The target is a STAS domain-containing protein from Thiomicrospira, or possibly a single domain of it. The site combines a loop carrying T12, I13 and H14, the loop residues D45 and G83, and helical surfaces that include I16, F20, T46, S47, Q50, L53, N81, I82 and L84.

That numbering follows the target sequence: MSSQVTLPENLTIHHINDHFAELKQSILSENENLVFDAGQIDSIDTSGLQMLLALVENLKSREVSFNWQNVNSTLKDNALNIGLVSQLQLQ

The starting design is an 89-residue minibinder: MSEKELKEEFEKALKELEKIKDKLPPEELNFNLLSFLKGVIVAGMADFPLPKPDEKVTEEDLREAYKNFKPYDLKIFKTLIENLKRKAQ

It meets the target through its second and fourth helices. Each candidate alters the binder and is compared with the parent, the best design so far. All the structures, and every gain, loss or tie, are computed rather than measured.

Q: What happens with S to V at position 35, F to V at position 36 and A to E at position 43? In helix 2, S35 hydrogen-bonds to the target's D45 and S47 backbone, F36 rests against its T46 and Q50, and A43 grazes its F20, Q50 and A54.

A: The combination is computed to be strongly unfavorable, and no reliable binding arrangement emerges. Losing a hydroxyl, losing a ring and adding a charge could each contribute.

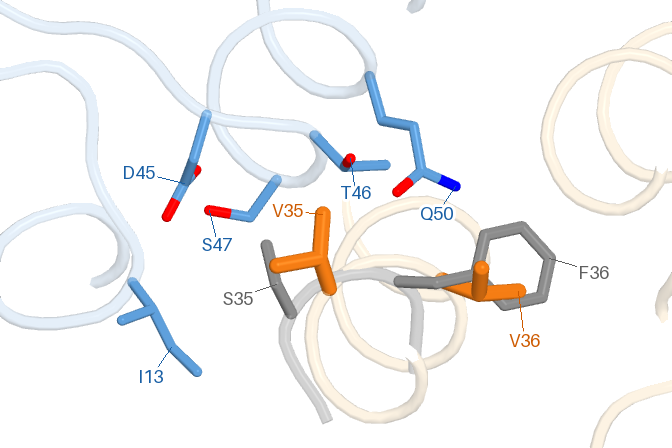
S to V at 35 and F to V at 36, laid onto the parent's pose near target D45, T46, S47 and Q50, with old side chains gray, new ones orange and target residues blue. Throughout, dashed lines are the polar contacts of just the one model drawn; the text follows the consensus of the predictions, so the two can differ.

Q: How does A to F at position 43 fare? The alanine lightly touches the target's F20, Q50 and A54.

A: It is computed to be unfavorable, and the binder's placement becomes uncertain. There is probably too little room here for a ring.

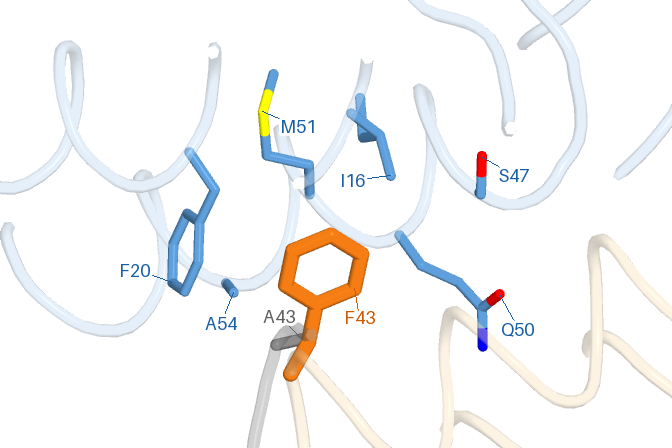
A to F at 43, with target F20, Q50, M51 and A54.

Q: What about Y to F at position 72? This helix 4 tyrosine leans on the target's L53.

A: The change is computed to be neutral, so the parent stays. Phenylalanine keeps the same contact, suggesting that the hydroxyl adds little.

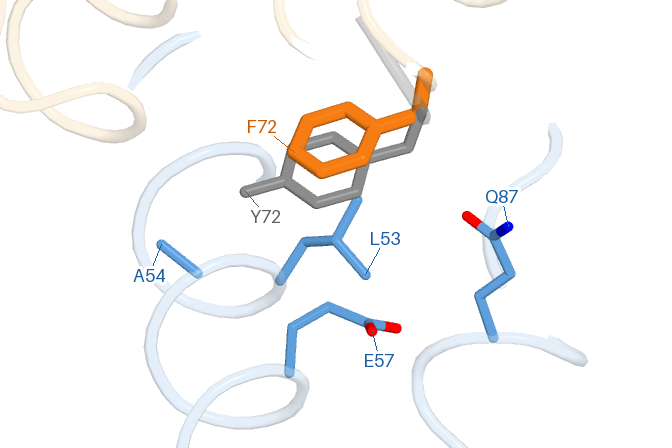
Y to F at 72, with target L53, A54, E57 and Q87.

Q: What does L to F at position 34 do? The leucine, in helix 2, just reaches the target's I13.

A: This substitution is computed to be unfavorable, leaving no dependable model of the complex. A rigid ring may fit poorly at this edge of the interface.

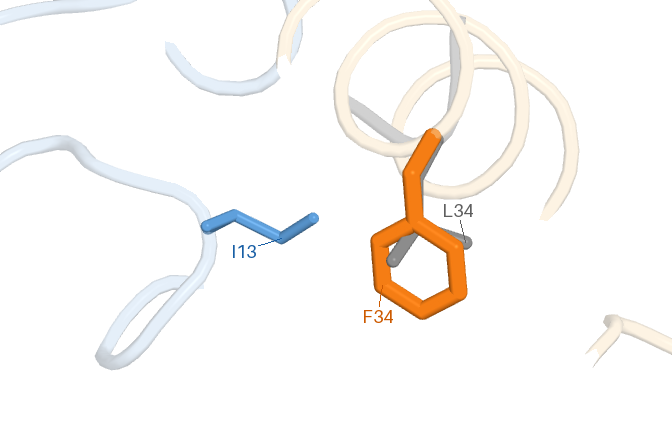
L to F at 34, with target I13.

Q: And V to T at position 42? The valine nestles against the target's I16 and F20.

A: The result is computed to be unfavorable, and the docking is again uncertain. Threonine has nearly the shape of valine, so the likely problem is a hydroxyl facing a hydrophobic patch.

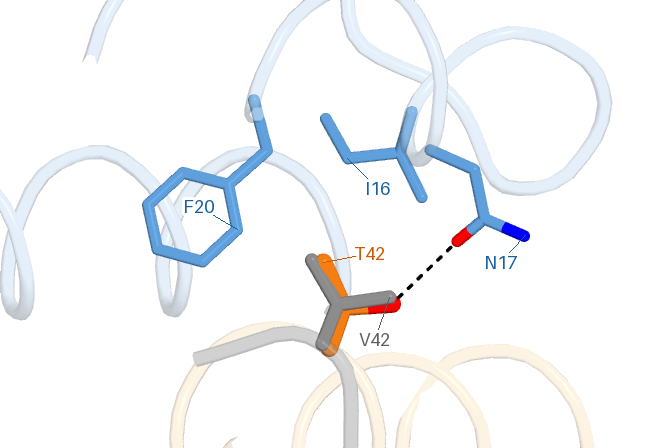
V to T at 42, with target I16, N17 and F20.

Q: What comes of L to M at position 34, M to A at position 45 and Y to T at position 72? L34 grazes the target's I13, the binder's loop residue M45 has no lasting target contact, and Y72 lies against the target's L53.

A: Together they are computed to be favorable, and this candidate becomes the parent. M34 still grazes I13, A45 stays clear of the target, and T72 still meets L53. The binder's D73 and I76 both let go of the target's Q50. These contacts neither explain the gain nor single out a substitution.

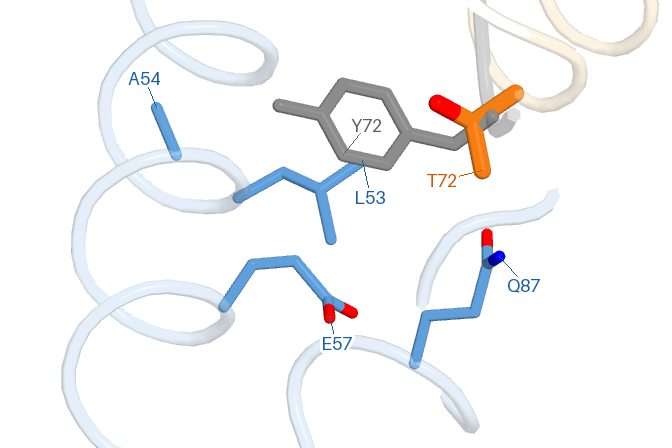
Y to T at 72, with target L53, A54, E57 and Q87.

Q: What if T to Y at position 72 is made alone? The threonine sits against the target's L53.

A: The reversal is computed to be unfavorable. Tyrosine touches L53, and the binder's D73 and I76 regain the target's Q50, yet the design fares worse. Threonine therefore appears to account for at least part of the previous gain, perhaps because a smaller residue lets the helix settle better.

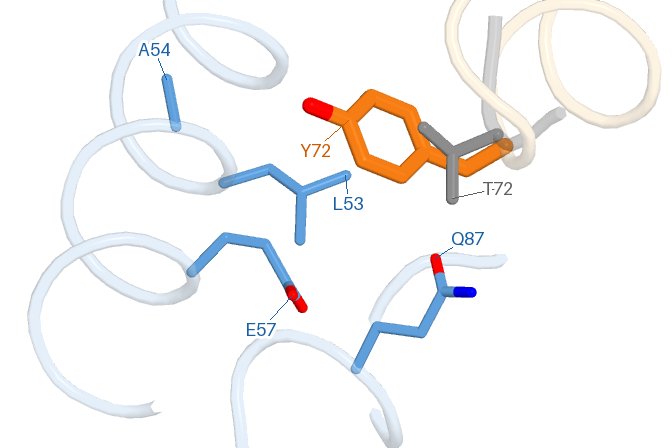
T to Y at 72, with target L53, A54, E57 and Q87.

Q: What is the effect of F to Y at position 31? In the current parent, this helix 2 ring lies against the target's D45.

A: It is computed to be strongly favorable and is carried forward. Tyrosine contacts both I13 and D45 on the target and hydrogen-bonds to D45, although the binder's N83 loses its bond to the target's N81 backbone. The ring plausibly suits the isoleucine while the hydroxyl gives the aspartate a partner.

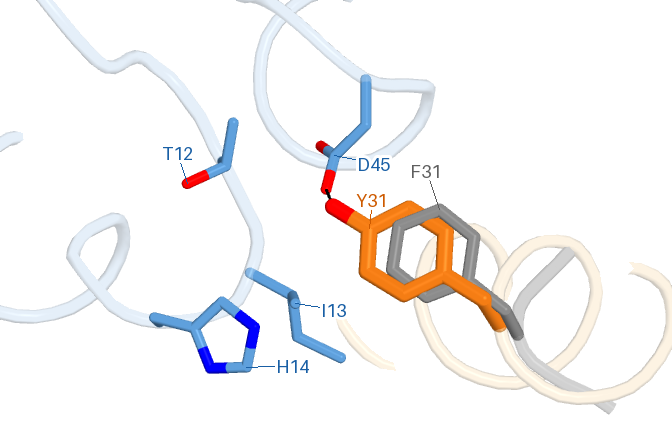
F to Y at 31, with target T12, I13, H14 and D45.

Q: How do F to K at position 36, K to E at position 38 and K to R at position 75 fare together? F36 touches the target's T46 and bonds through its backbone to Q50. K38 lies along the target's I13, I16 and S47, and K75 bonds to its G83 backbone.

A: This set is computed to be strongly unfavorable. K36 touches Q50 but loses T46 and the backbone bond. E38 keeps the old contacts and adds a bond to the target's N17, while R75 adds one to its Q87. The binder's V42 and N83 gain contacts too. Losing the ring at 36 or reversing the charge at 38 may outweigh all this, but neither is isolated.

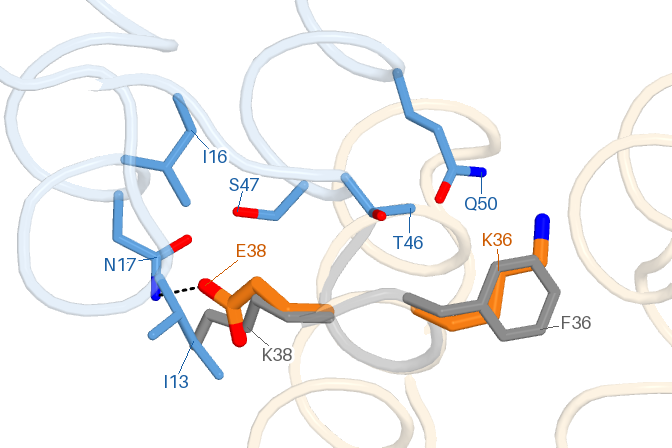
F to K at 36 and K to E at 38, with target I13, I16, N17, T46, S47 and Q50.

Q: How does T to Y at position 72 behave with Y31 in place? The threonine now only brushes the target's L53, E57 and Q87.

A: Once more it is computed to be unfavorable. Tyrosine presses on L53, and the binder's D73 and I76 recover the target's Q50 while F36 loses its backbone bond to it. The bulky ring may encourage a different, less suitable seating.

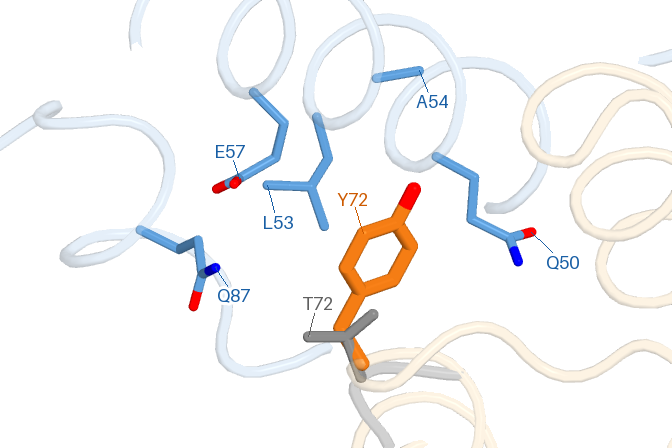
T to Y at 72, with target Q50, L53, A54, E57 and Q87.

Q: What follows from Y to F at position 31, N to I at position 32 and L to I at position 37? Y31 touches the target's I13 and bonds to its D45, while the other two make no persistent target contact.

A: The candidate is computed to be unfavorable. F31 still touches D45 but loses the bond and I13, and neither new isoleucine engages the target. The missing hydroxyl is the likely cause, given the earlier single substitution at 31, though the others may contribute.

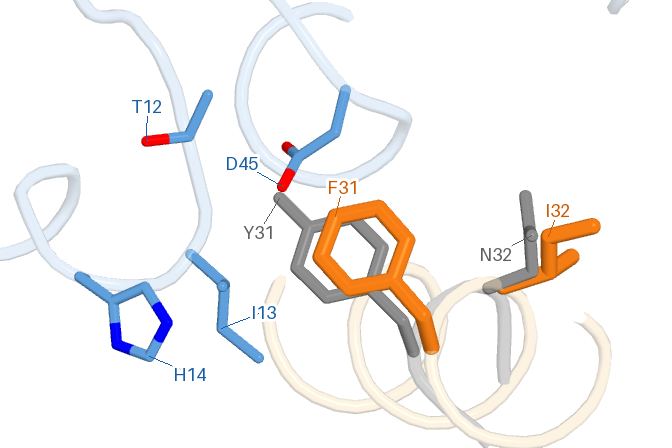
Y to F at 31 and N to I at 32, with target T12, I13, H14 and D45.

Q: What about I to E at position 76? This helix 4 isoleucine sits against the target's I82 and L84.

A: Glutamate here is computed to be strongly unfavorable, and the binder cannot be placed reliably. Burying a charge against those hydrophobic side chains is probably costly.

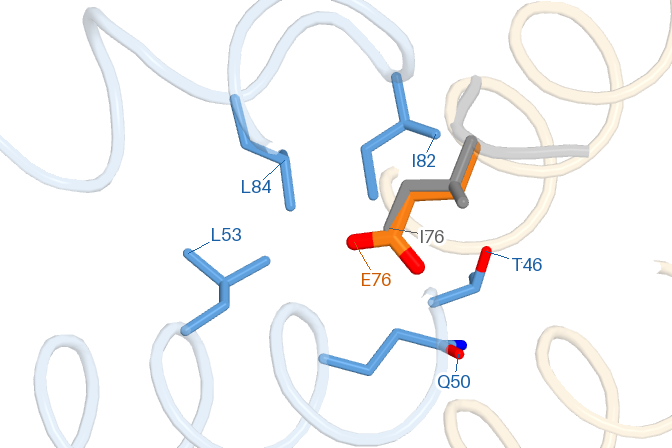
I to E at 76, laid onto the parent's pose, with target T46, Q50, L53, I82 and L84.

Q: What does I to L at position 41 do? The isoleucine, in helix 2, has no regular contact with the target.

A: The effect is computed to be neutral, and the parent is retained. Leucine also stays off the target, as might be expected of so similar a residue. The binder's N83 gains a bond to the target's N81 backbone, while F36 loses its backbone bond to the target's Q50.

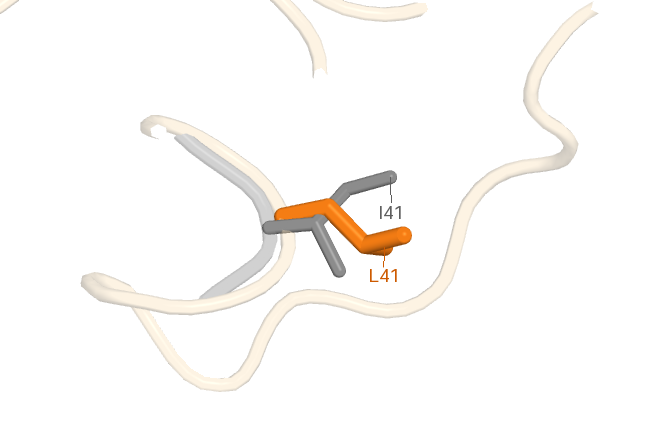
I to L at 41, with no target residue close enough to draw.

Q: And Y to E at position 31? The tyrosine contacts the target's I13 and bonds to its D45.

A: This is computed to be unfavorable. Glutamate holds neither partner, presumably because it lacks the ring and shares the negative charge of D45.

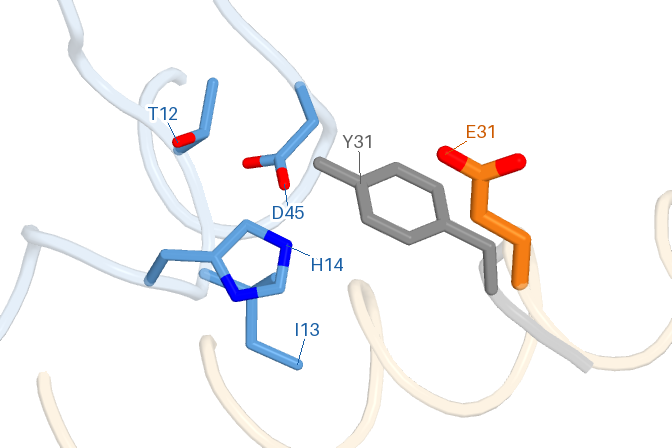
Y to E at 31, with target T12, I13, H14 and D45.

Q: What happens with S to G at position 35, T to Y at position 72 and F to L at position 77? S35 bonds to the target's D45 and to its T46 and S47 backbone, T72 skims its L53, E57 and Q87, and F77 has no stable target contact.

A: The three are computed to be strongly unfavorable, and the binder shifts. G35 only grazes the target's S47 and Q50, Y72 moves onto its E57 and N58, and L77 stays away. The binder's F36, K38 and A43 each lose a contact. Removing the serine may release an anchor, but Y72 is already a liability on its own.

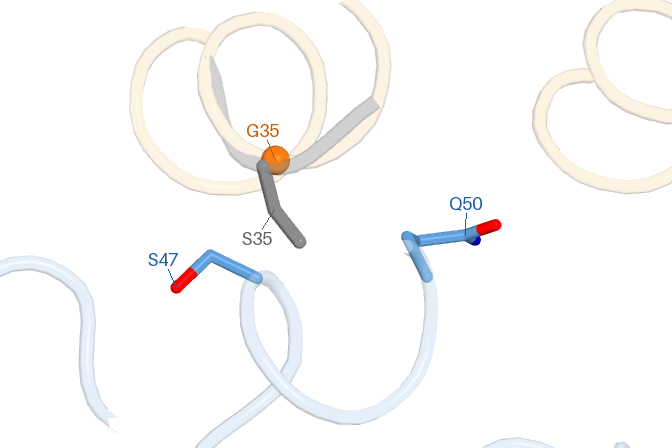
S to G at 35, with the parent laid onto the new pose beside target S47 and Q50.

Q: How does N to H at position 83 fare? This helix 4 asparagine is in faint contact with the target's N81.

A: It is computed to be favorable and gives a new parent. Histidine settles against N81, and the binder's L80 picks up the target's I82. The flat ring probably offers a broader surface, helping this end of the helix lie closer.

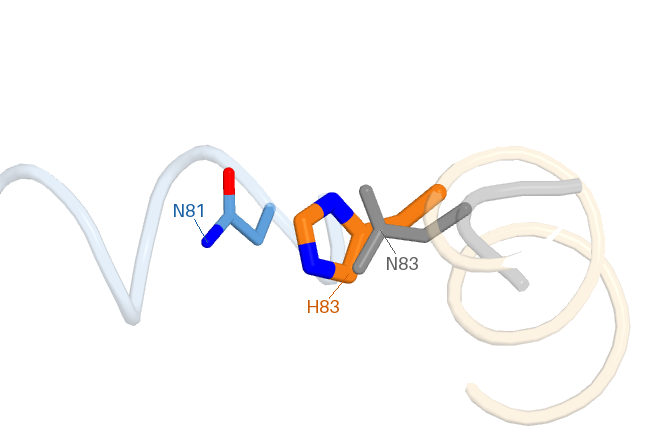
N to H at 83, with target N81.

Q: What comes of S to H at position 35, K to V at position 38 and T to R at position 72? S35 bonds to the target's D45, T46 and S47. K38 runs along its I13, I16 and S47 and bonds to its N17, and T72 brushes its E57 and Q87.

A: The outcome is computed to be strongly unfavorable, with no trustworthy arrangement of the complex. Histidine may crowd the serine's niche and valine lacks the lysine's reach, but the individual effects cannot be separated.

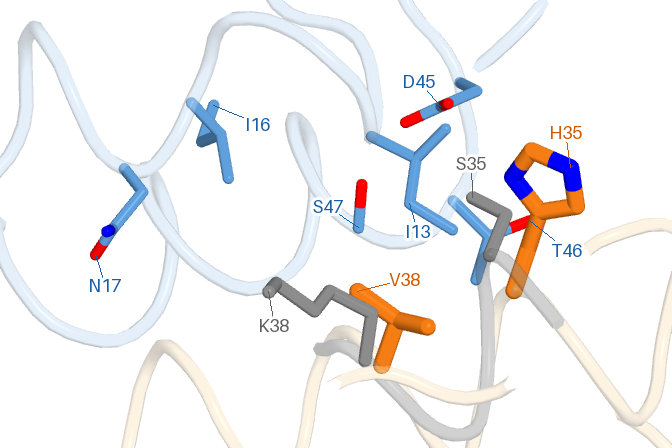
S to H at 35 and K to V at 38, with target I13, I16, N17, D45, T46 and S47.

Q: What is the effect of Y to D at position 31? The tyrosine bridges the target's I13 and D45.

A: Aspartate is computed to be strongly unfavorable. It makes no lasting target contact, although the binder's M34 now settles against I13. Like glutamate, it probably repels D45, and it is also a poorer helix former.

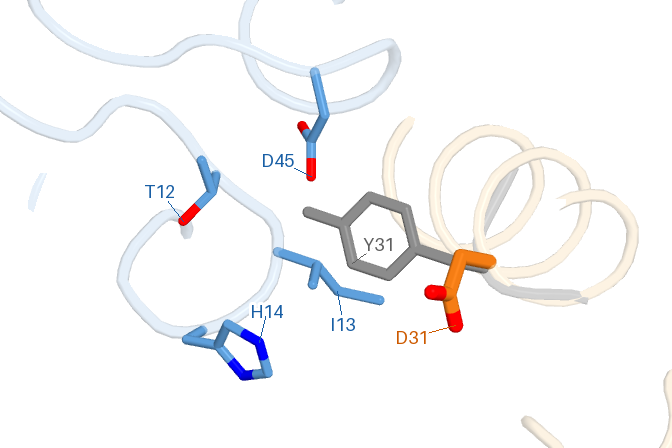
Y to D at 31, with target T12, I13, H14 and D45.

The best design overall carries F to Y at position 31, L to M at position 34, M to A at position 45, Y to T at position 72 and N to H at position 83. Together these are computed to be strongly favorable relative to the start, and the interface is predicted with confidence.

Its sequence is: MSEKELKEEFEKALKELEKIKDKLPPEELNYNLMSFLKGVIVAGAADFPLPKPDEKVTEEDLREAYKNFKPTDLKIFKTLIEHLKRKAQ

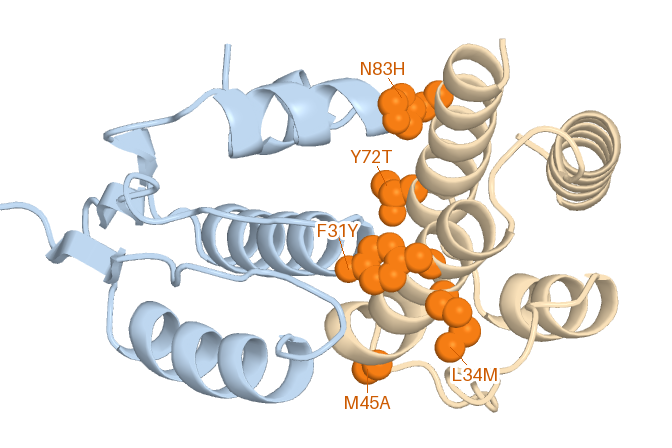
The final complex, with the target pale blue, the binder pale orange and side chains that differ from the start as orange spheres.

On binder helix 2, the predictions favor tyrosine at 31, with a ring for the target's I13 and a hydroxyl for its D45. They also favor a nonpolar valine at 42 against the target's I16 and F20, and a small residue at 43. The binder's S35 bonds to the target's D45 and adjoining backbone, F36 covers its T46, and K38 reaches its N17. These three look worth keeping, though they are only ever changed in combinations.

On helix 4, the predictions favor hydrophobic isoleucine at 76 against the target's I82 and L84, histidine at 83 against its N81, and threonine over tyrosine at 72. The binder's T79 and L80 also cover the target's I82, while K75 bonds to its G83 backbone.

The predictions argue against acidic residues at binder positions 31 and 76, a hydroxyl at 42, and phenylalanine at 34 or 43. They also caution against simply adding hydrogen bonds, since several candidates gain them and still fare worse.